Scientist: The target is a DUF4404 family protein from Bacteroidota: MDALDLSRRLKVLRRTVEMLQTELRHGHMDDELVRRIDTQLEDGIATDPRSAGLRTQVDVLRESTLTPRPELLRDAIRACDKLKDAIEGVVSALR

The starting antibody Fv, numbered sequentially along each chain, is: VH: QVQLVQSGAEVKKPGASVKVSCKAFGYTSNGKPAHWVRQAPGQGLEWVGWIKKDKRMKNYAQKFQGRVTMTRDTSISTAYMELSRLRSDDTAVYYCARFTYNLEEYQYRVYWGQGTMVTVSS VL: DIQMTQSPSSVSASVGDRVTIACRASQSEEGDPNWYQQRPGKAPQLLIYADSRLTSGVPSRFSGSGSGTDFTLTINSLQPEDFATYYCQQFEVSPSTFGGGTKLEIK

Structure prediction before any mutation:
Amino acid sequence: MDALDLSRRLKVLRRTVEMLQTELRHGHMDDELVRRIDTQLEDGIATDPRSAGLRTQVDVLRESTLTPRPELLRDAIRACDKLKDAIEGVVSALR
Amino acid sequence: QVQLVQSGAEVKKPGASVKVSCKAFGYTSNGKPAHWVRQAPGQGLEWVGWIKKDKRMKNYAQKFQGRVTMTRDTSISTAYMELSRLRSDDTAVYYCARFTYNLEEYQYRVYWGQGTMVTVSS
Amino acid sequence: DIQMTQSPSSVSASVGDRVTIACRASQSEEGDPNWYQQRPGKAPQLLIYADSRLTSGVPSRFSGSGSGTDFTLTINSLQPEDFATYYCQQFEVSPSTFGGGTKLEIK
């Protein structure tokens, strides 16, 4: 996958993570957005050596969303921030 | 396109209960919570809680714990808030609210019901 | 619970002025609060959400900023339609809480 195509996919992934985080900040655990993040990761991002490391952060996010308890929303919100930062790091490295 | 319509005004005596309804039109819920917020006359906004489509997933503000019950009937797109053991300081306008998003346009919106005045007086 | 303390409780200003409304959280927060505008007799309207993002249709003279415990709503070049009451709200820690409100009045 060329760097431009990967960068475009990473930006789409980041956008989905941002919307999940917005839902979490309003008290909403949105399982459809979590599944979409997984699909986007597995569609070329997880198999590229430059971005394969993002799987760890997506796994952390997914695990933080498995318990639908209100007191755990802060952990999921924080996991979204870490994942967004990791995505931005990969995008910057592609330049 | 989304409209929330609440039940009409209520006058109650102290110690009674009130159940407010909020029906959604044009809304496709994918498990998103229905929120309830109240506002006493001349006062600020106060969050009461939310309930998701899965009724086991609820969140109430501590001051209402044990007095508020939120339910949903998804077959008629209606959320309910019931407040028991009413007292005069429960007099307020009660609003329902629903959050929606459009991922393609990257939009986030809140729709509000028109409010339901609940008056608690002897 | 997180307490959200707004200041000032009211402010008197003229059309064209710049107004800043503060919201302080009792605990450090990862994300920015929501900001709402409420006109008398109406339901609140969402102005700003998430990372200080404007709701669609909200004029660019509105902005949010801050981090940790201290957040602000700024209105640049105040317009007649901006005279209303403003509330901040956090959802990061259950239960969600609002600030006490700031009433913006015409001078």

Colleague: However plausible, the structures and binding effects here are computed, not measured.

Scientist: What does H:Y101P do in the heavy chain's CDR-H3?

Colleague: H:Tyr101 rests against the target's Met19, Glu23 and Leu33 and hydrogen-bonds to its Asp30. The replacement is predicted to be damaging. No reliable pose emerges, but proline lacks both the aromatic ring and the hydroxyl, and may also bend the loop.

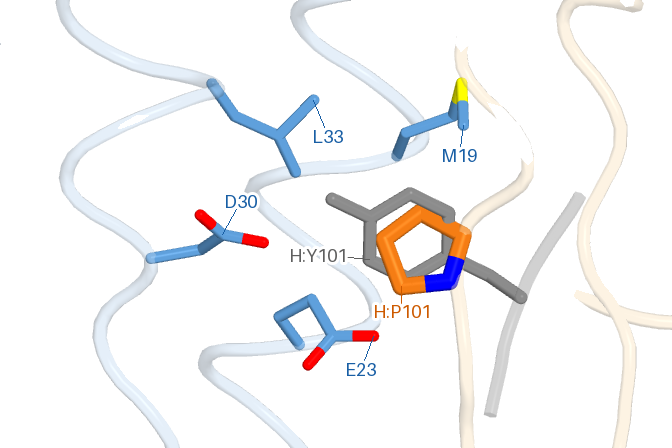
H:Y101P beside target Met19, Glu23, Asp30 and Leu33, with the old side chain gray, the new one orange and target residues blue. These views use one predicted model apiece and draw its polar contacts as dashes; a bond that most other predictions lack is treated as absent in the text.

Scientist: And L:Y49K, in the light chain's framework?

Colleague: L:Tyr49 lies against target Thr22. With lysine, the design is less likely to bind, by the model. Its placement is uncertain; a flexible, charged chain probably substitutes poorly for a flat ring.

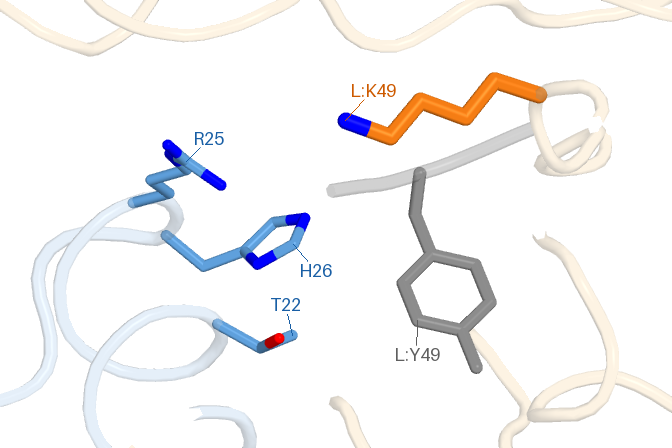
L:Y49K overlaid on the earlier pose, with target Thr22, Arg25 and His26.

Scientist: What about L:E30D in CDR-L1?

Colleague: L:Glu30 leans on target Arg78 and forms a salt bridge with it, while sitting near the like-charged Asp81. Shortening it is expected to help, and this becomes the reference, the design to beat. Aspartate keeps the bridge and the acidic neighbour but loses the packing, so the contacts don't explain the gain.

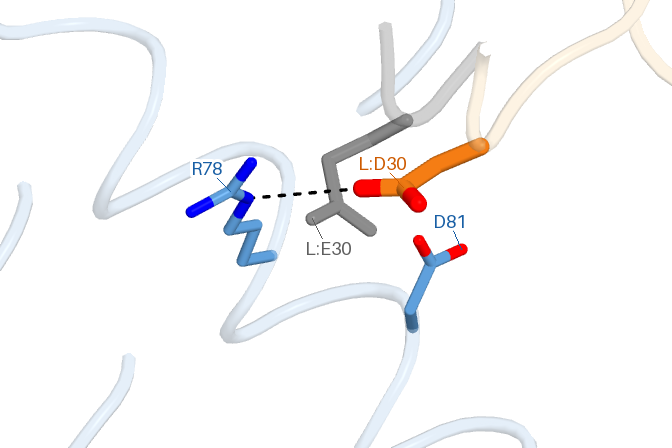
L:E30D with target Arg78 and Asp81.

Scientist: How does H:Y108H fare in CDR-H3?

Colleague: H:Tyr108 touches target Met19, Thr22, Glu23 and His26, hydrogen-bonding to Glu23 and His26. Histidine is predicted to be severely damaging. The model cannot place the variant reliably. Presumably the shorter side chain cannot span this helix face and reach the same polar partners.

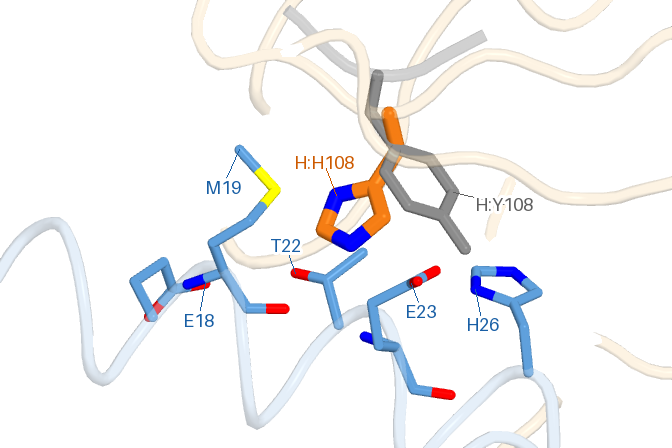
H:Y108H overlaid on the earlier pose, with target Met19, Thr22, Glu23 and His26.

Scientist: And H:F99G, in the same loop?

Colleague: H:Phe99 sits against target His26. Glycine is expected to hurt badly. There is no dependable pose, though removing the ring probably leaves a cavity and loosens the loop.

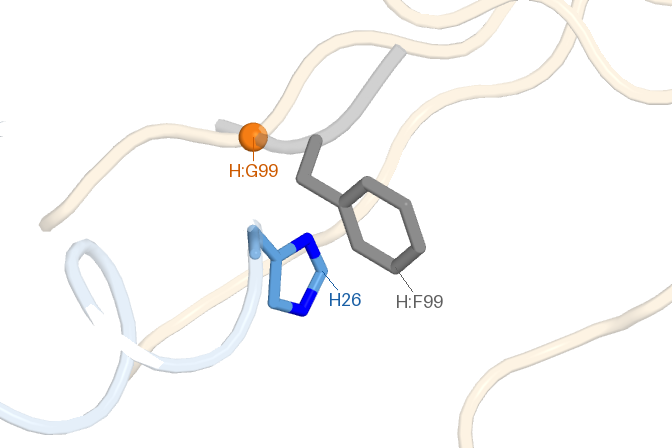
H:F99G with target His26.

Scientist: What if the step is H:F99T?

Colleague: The same contact with target His26 is at stake. This design is far less likely to bind, by the model. Its pose is unresolved, and threonine may be too small to fill the ring's space.

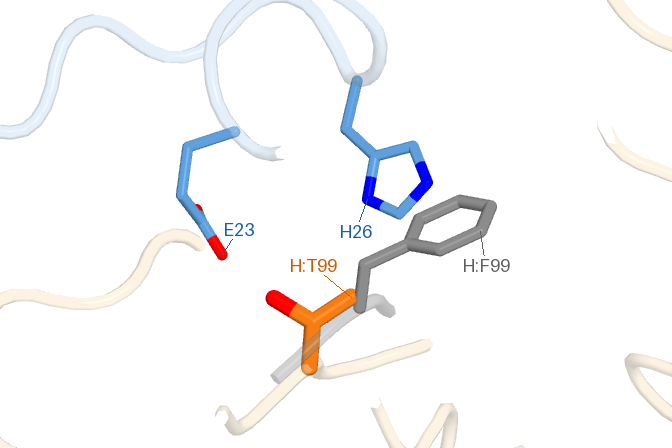
H:F99T with target Glu23 and His26.

Scientist: Back in CDR-L1, what does L:D30A do?

Colleague: L:Asp30 pairs with target Arg78, near Asp81. The replacement is predicted to be damaging, so aspartate stays. Alanine makes no lasting target contact, suggesting that the attraction outweighs the nearby repulsion.

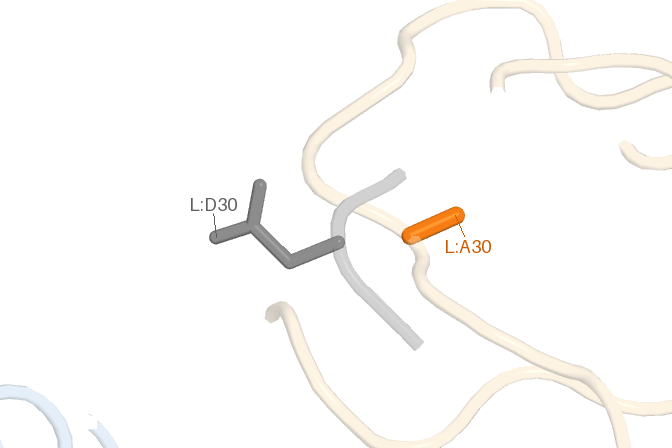
L:D30A, with the old binder overlaid on the new pose.

Scientist: How about H:F99R?

Colleague: This exchanges the ring beside target His26 for a long cation. It is expected to hurt greatly. No trustworthy pose results. Bulk alone seems insufficient, and burying a charge may be costly.

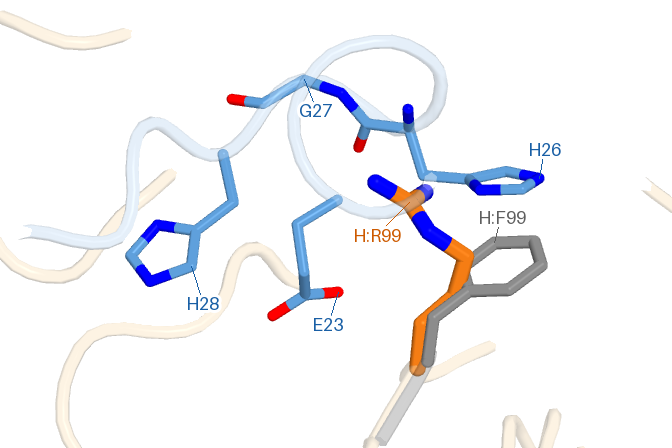
H:F99R overlaid on the earlier pose, with target Glu23, His26, Gly27 and His28.

Scientist: What happens with L:S94G in CDR-L3?

Colleague: L:Ser94 has no persistent target contact. The step is predicted to be advantageous and joins L:E30D in the reference. Glycine has no such contact either, but H:Glu104 gains a salt bridge to target Arg36. Extra backbone freedom might let the antibody settle differently, though the link is indirect.

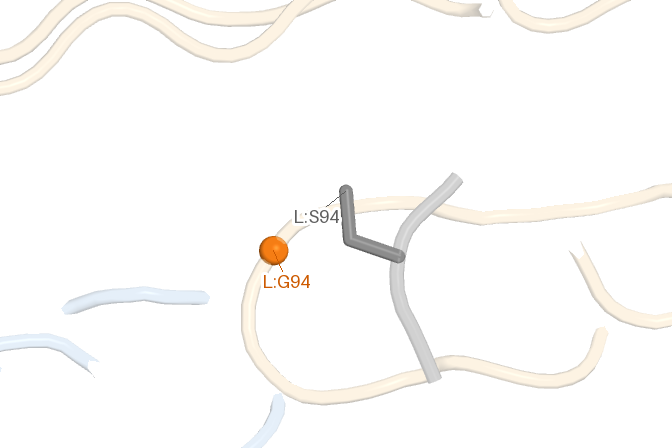
L:S94G, with the old binder overlaid on the new pose.

Scientist: And H:Y108H on this reference?

Colleague: Here H:Tyr108 covers target Met19, Thr22 and His26, still hydrogen-bonding to Glu23 and His26. Again the variant is much less likely to bind, by the model. It lacks a convincing pose, which supports the idea that tyrosine's reach matters.

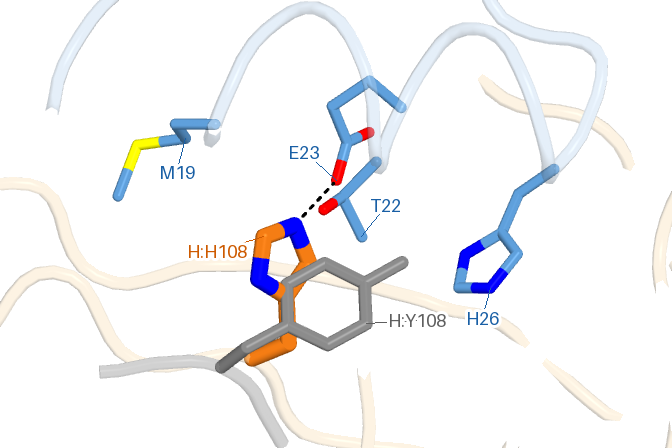
H:Y108H with target Met19, Thr22, Glu23 and His26.

Scientist: What does nearby H:Y106F do?

Colleague: H:Tyr106 lies against target Arg15 and Met19 and hydrogen-bonds to Glu18. Phenylalanine is predicted to be tolerated, leaving the reference unchanged. The packing survives without the hydrogen bond, so the hydroxyl appears dispensable.

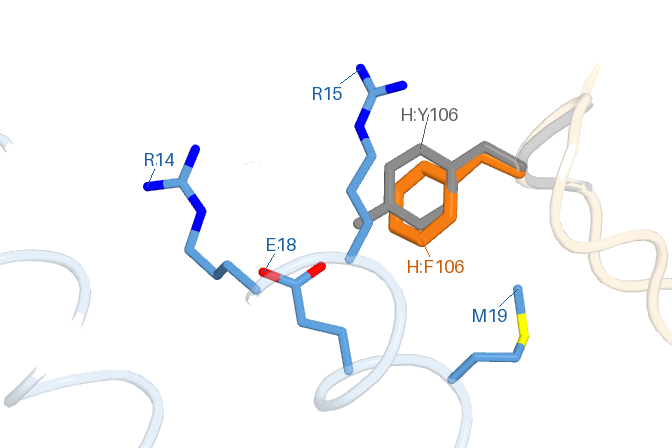
H:Y106F with target Arg14, Arg15, Glu18 and Met19.

Scientist: And H:P33H in CDR-H1?

Colleague: H:Pro33 meets the target loop at Gly27 and His28. This replacement is expected to hurt. Histidine retains only the His28 contact. H:Lys32 loses its salt bridge to target Glu23, while H:His35 and H:Lys52 lose hydrogen bonds to the backbone of His26 and Gly27. H:Tyr106 gains a bond to target Gln40, and L:Arg53 touches Glu18, apparently without compensating. The larger ring may disturb the fit around the loop.

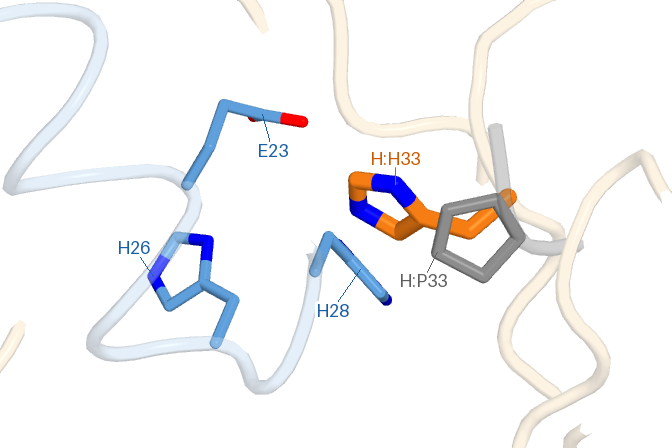
H:P33H with target Glu23, His26 and His28, the old binder overlaid on the new pose.

Scientist: What about H:K52N in CDR-H2?

Colleague: H:Lys52 presses on target Gly27 and hydrogen-bonds to its backbone. Asparagine is predicted to be strongly advantageous and enters the reference. It keeps the bond without the packing. Elsewhere, H:His35, H:Trp50 and H:Met57 gain packing against target His26, Leu73 and Arg69, respectively, while H:Lys32 leaves His28. A compact, neutral amide probably lets neighbouring residues approach more closely.

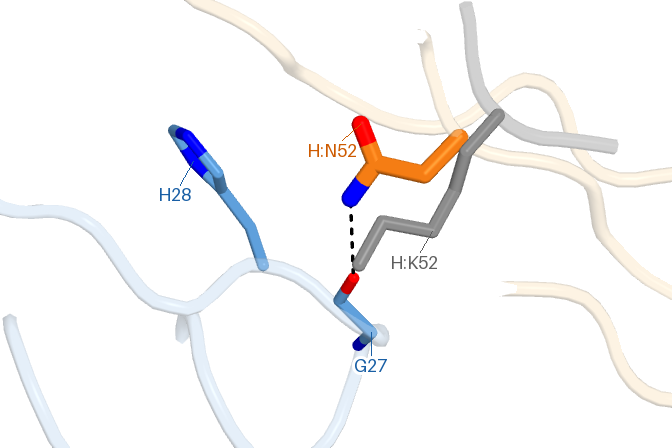
H:K52N with target Gly27 and His28.

Scientist: How does H:F99Y compare?

Colleague: H:Phe99 still adjoins target His26. Tyrosine is expected neither to help nor to hurt, and is not kept. It preserves the contact. Alongside glycine, threonine and arginine, this suggests that the position needs an aromatic ring.

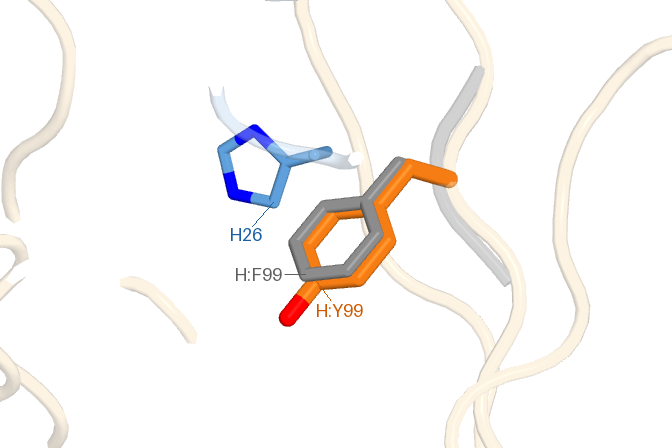
H:F99Y with target His26.

Scientist: And L:G94A?

Colleague: L:Gly94 has no regular partner on the target. The variant is about as likely to bind, by the model, so glycine stays. Alanine finds no partner either. Glycine's flexibility therefore looks a weaker explanation for the earlier gain; losing serine's hydroxyl might matter instead.

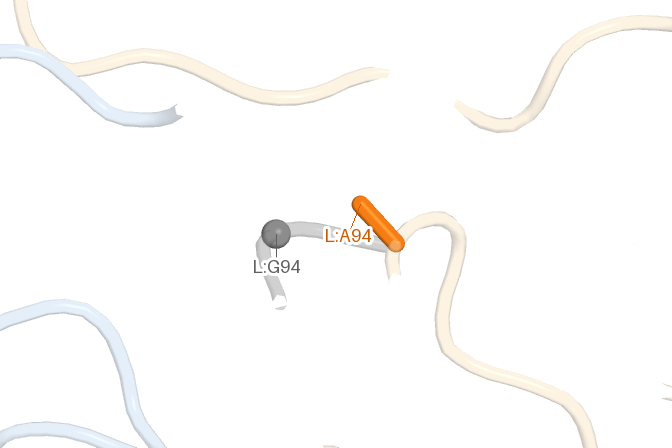
L:G94A, with the old binder overlaid on the new pose.

Scientist: What does H:G31N do in CDR-H1?

Colleague: H:Gly31 only grazes target His28. The step is predicted to be tolerated, and the reference stands. Asparagine rests against His28, L:Val93 reaches target Glu71, and L:Arg53 no longer lies near the like-charged Arg14. These changes seem to bring little net benefit.

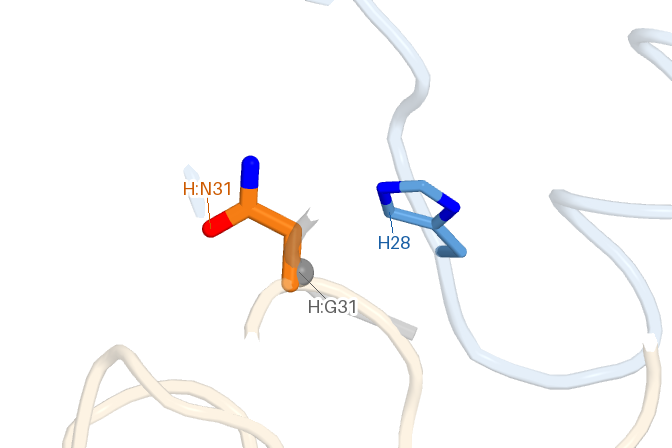
H:G31N with target His28.

Scientist: And H:W50D in CDR-H2?

Colleague: H:Trp50 spans target Gly27 and Leu73. Aspartate is predicted to be highly damaging. It holds no stable contact, H:His35 loses its packing against target His26, and H:Met57 parts from Arg69 and Pro70. The broad indole probably supports this whole patch, which a small acid cannot do.

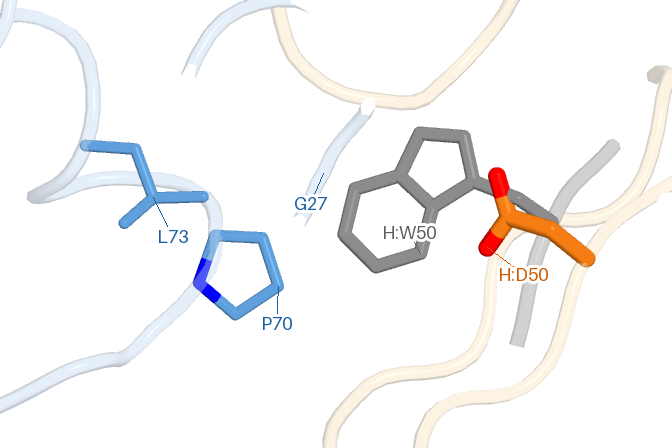
H:W50D with target Gly27, Pro70 and Leu73.

Scientist: What about H:H35L in CDR-H1?

Colleague: H:His35 touches target His26 and hydrogen-bonds to its backbone. Leucine is expected to hurt. It keeps the packing, but its side chain cannot hydrogen-bond. CDR-H3 gains contacts with target Leu33 and Arg15 while losing Thr16 packing, the Arg36 salt bridge and the Glu18 bond. Histidine's directional bond may keep the interface aligned.

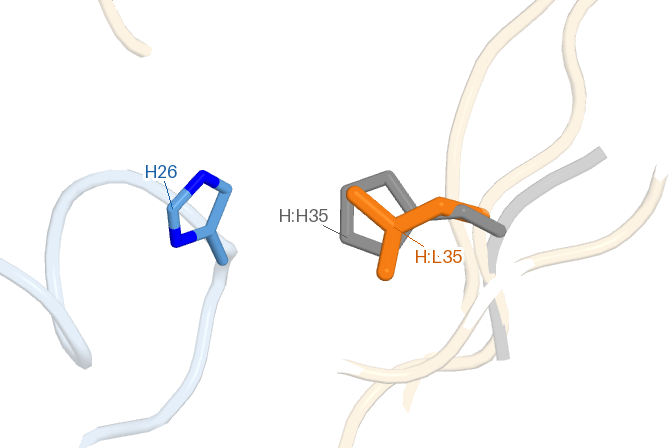
H:H35L with target His26.

Scientist: Which design comes out best overall?

Colleague: The one carrying L:E30D, L:S94G and H:K52N, which has a confidently modelled interface and is far more likely to bind than the start, by the model: VH: QVQLVQSGAEVKKPGASVKVSCKAFGYTSNGKPAHWVRQAPGQGLEWVGWINKDKRMKNYAQKFQGRVTMTRDTSISTAYMELSRLRSDDTAVYYCARFTYNLEEYQYRVYWGQGTMVTVSS VL: DIQMTQSPSSVSASVGDRVTIACRASQSEDGDPNWYQQRPGKAPQLLIYADSRLTSGVPSRFSGSGSGTDFTLTINSLQPEDFATYYCQQFEVGPSTFGGGTKLEIK

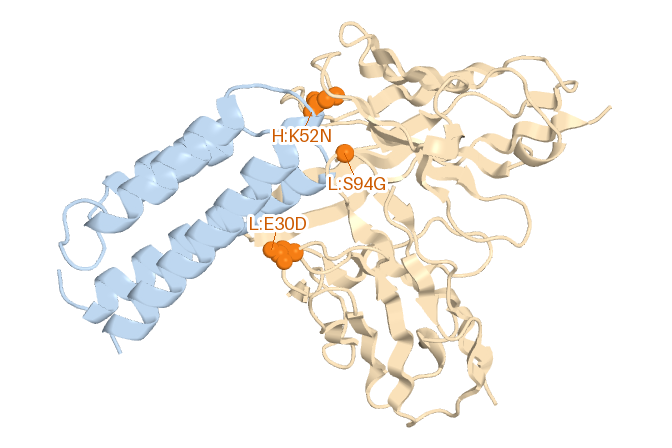
The final complex, with the target pale blue, the binder pale orange and side chains differing from the start as orange spheres.

Scientist: So what does this target want from a binder?

Colleague: The predictions favor aromatic rings around the target's Met19 to His26 helix segment and the following loop: tyrosines at H:101 and H:108, phenylalanine or tyrosine at H:99 and H:106, L:Tyr49, and H:Trp50 bridging to target Leu73. They also favor compact hydrogen-bonding partners for the target backbone, H:His35 and H:Asn52, with proline rather than histidine at H:33.

Glycine or alanine suits L:94, and aspartate suits L:30, although its bridge to target Arg78 is absent from the final model. The predictions argue against trading the central rings for small or charged side chains, crowding the target loop, or giving up hydrogen bonds to its backbone.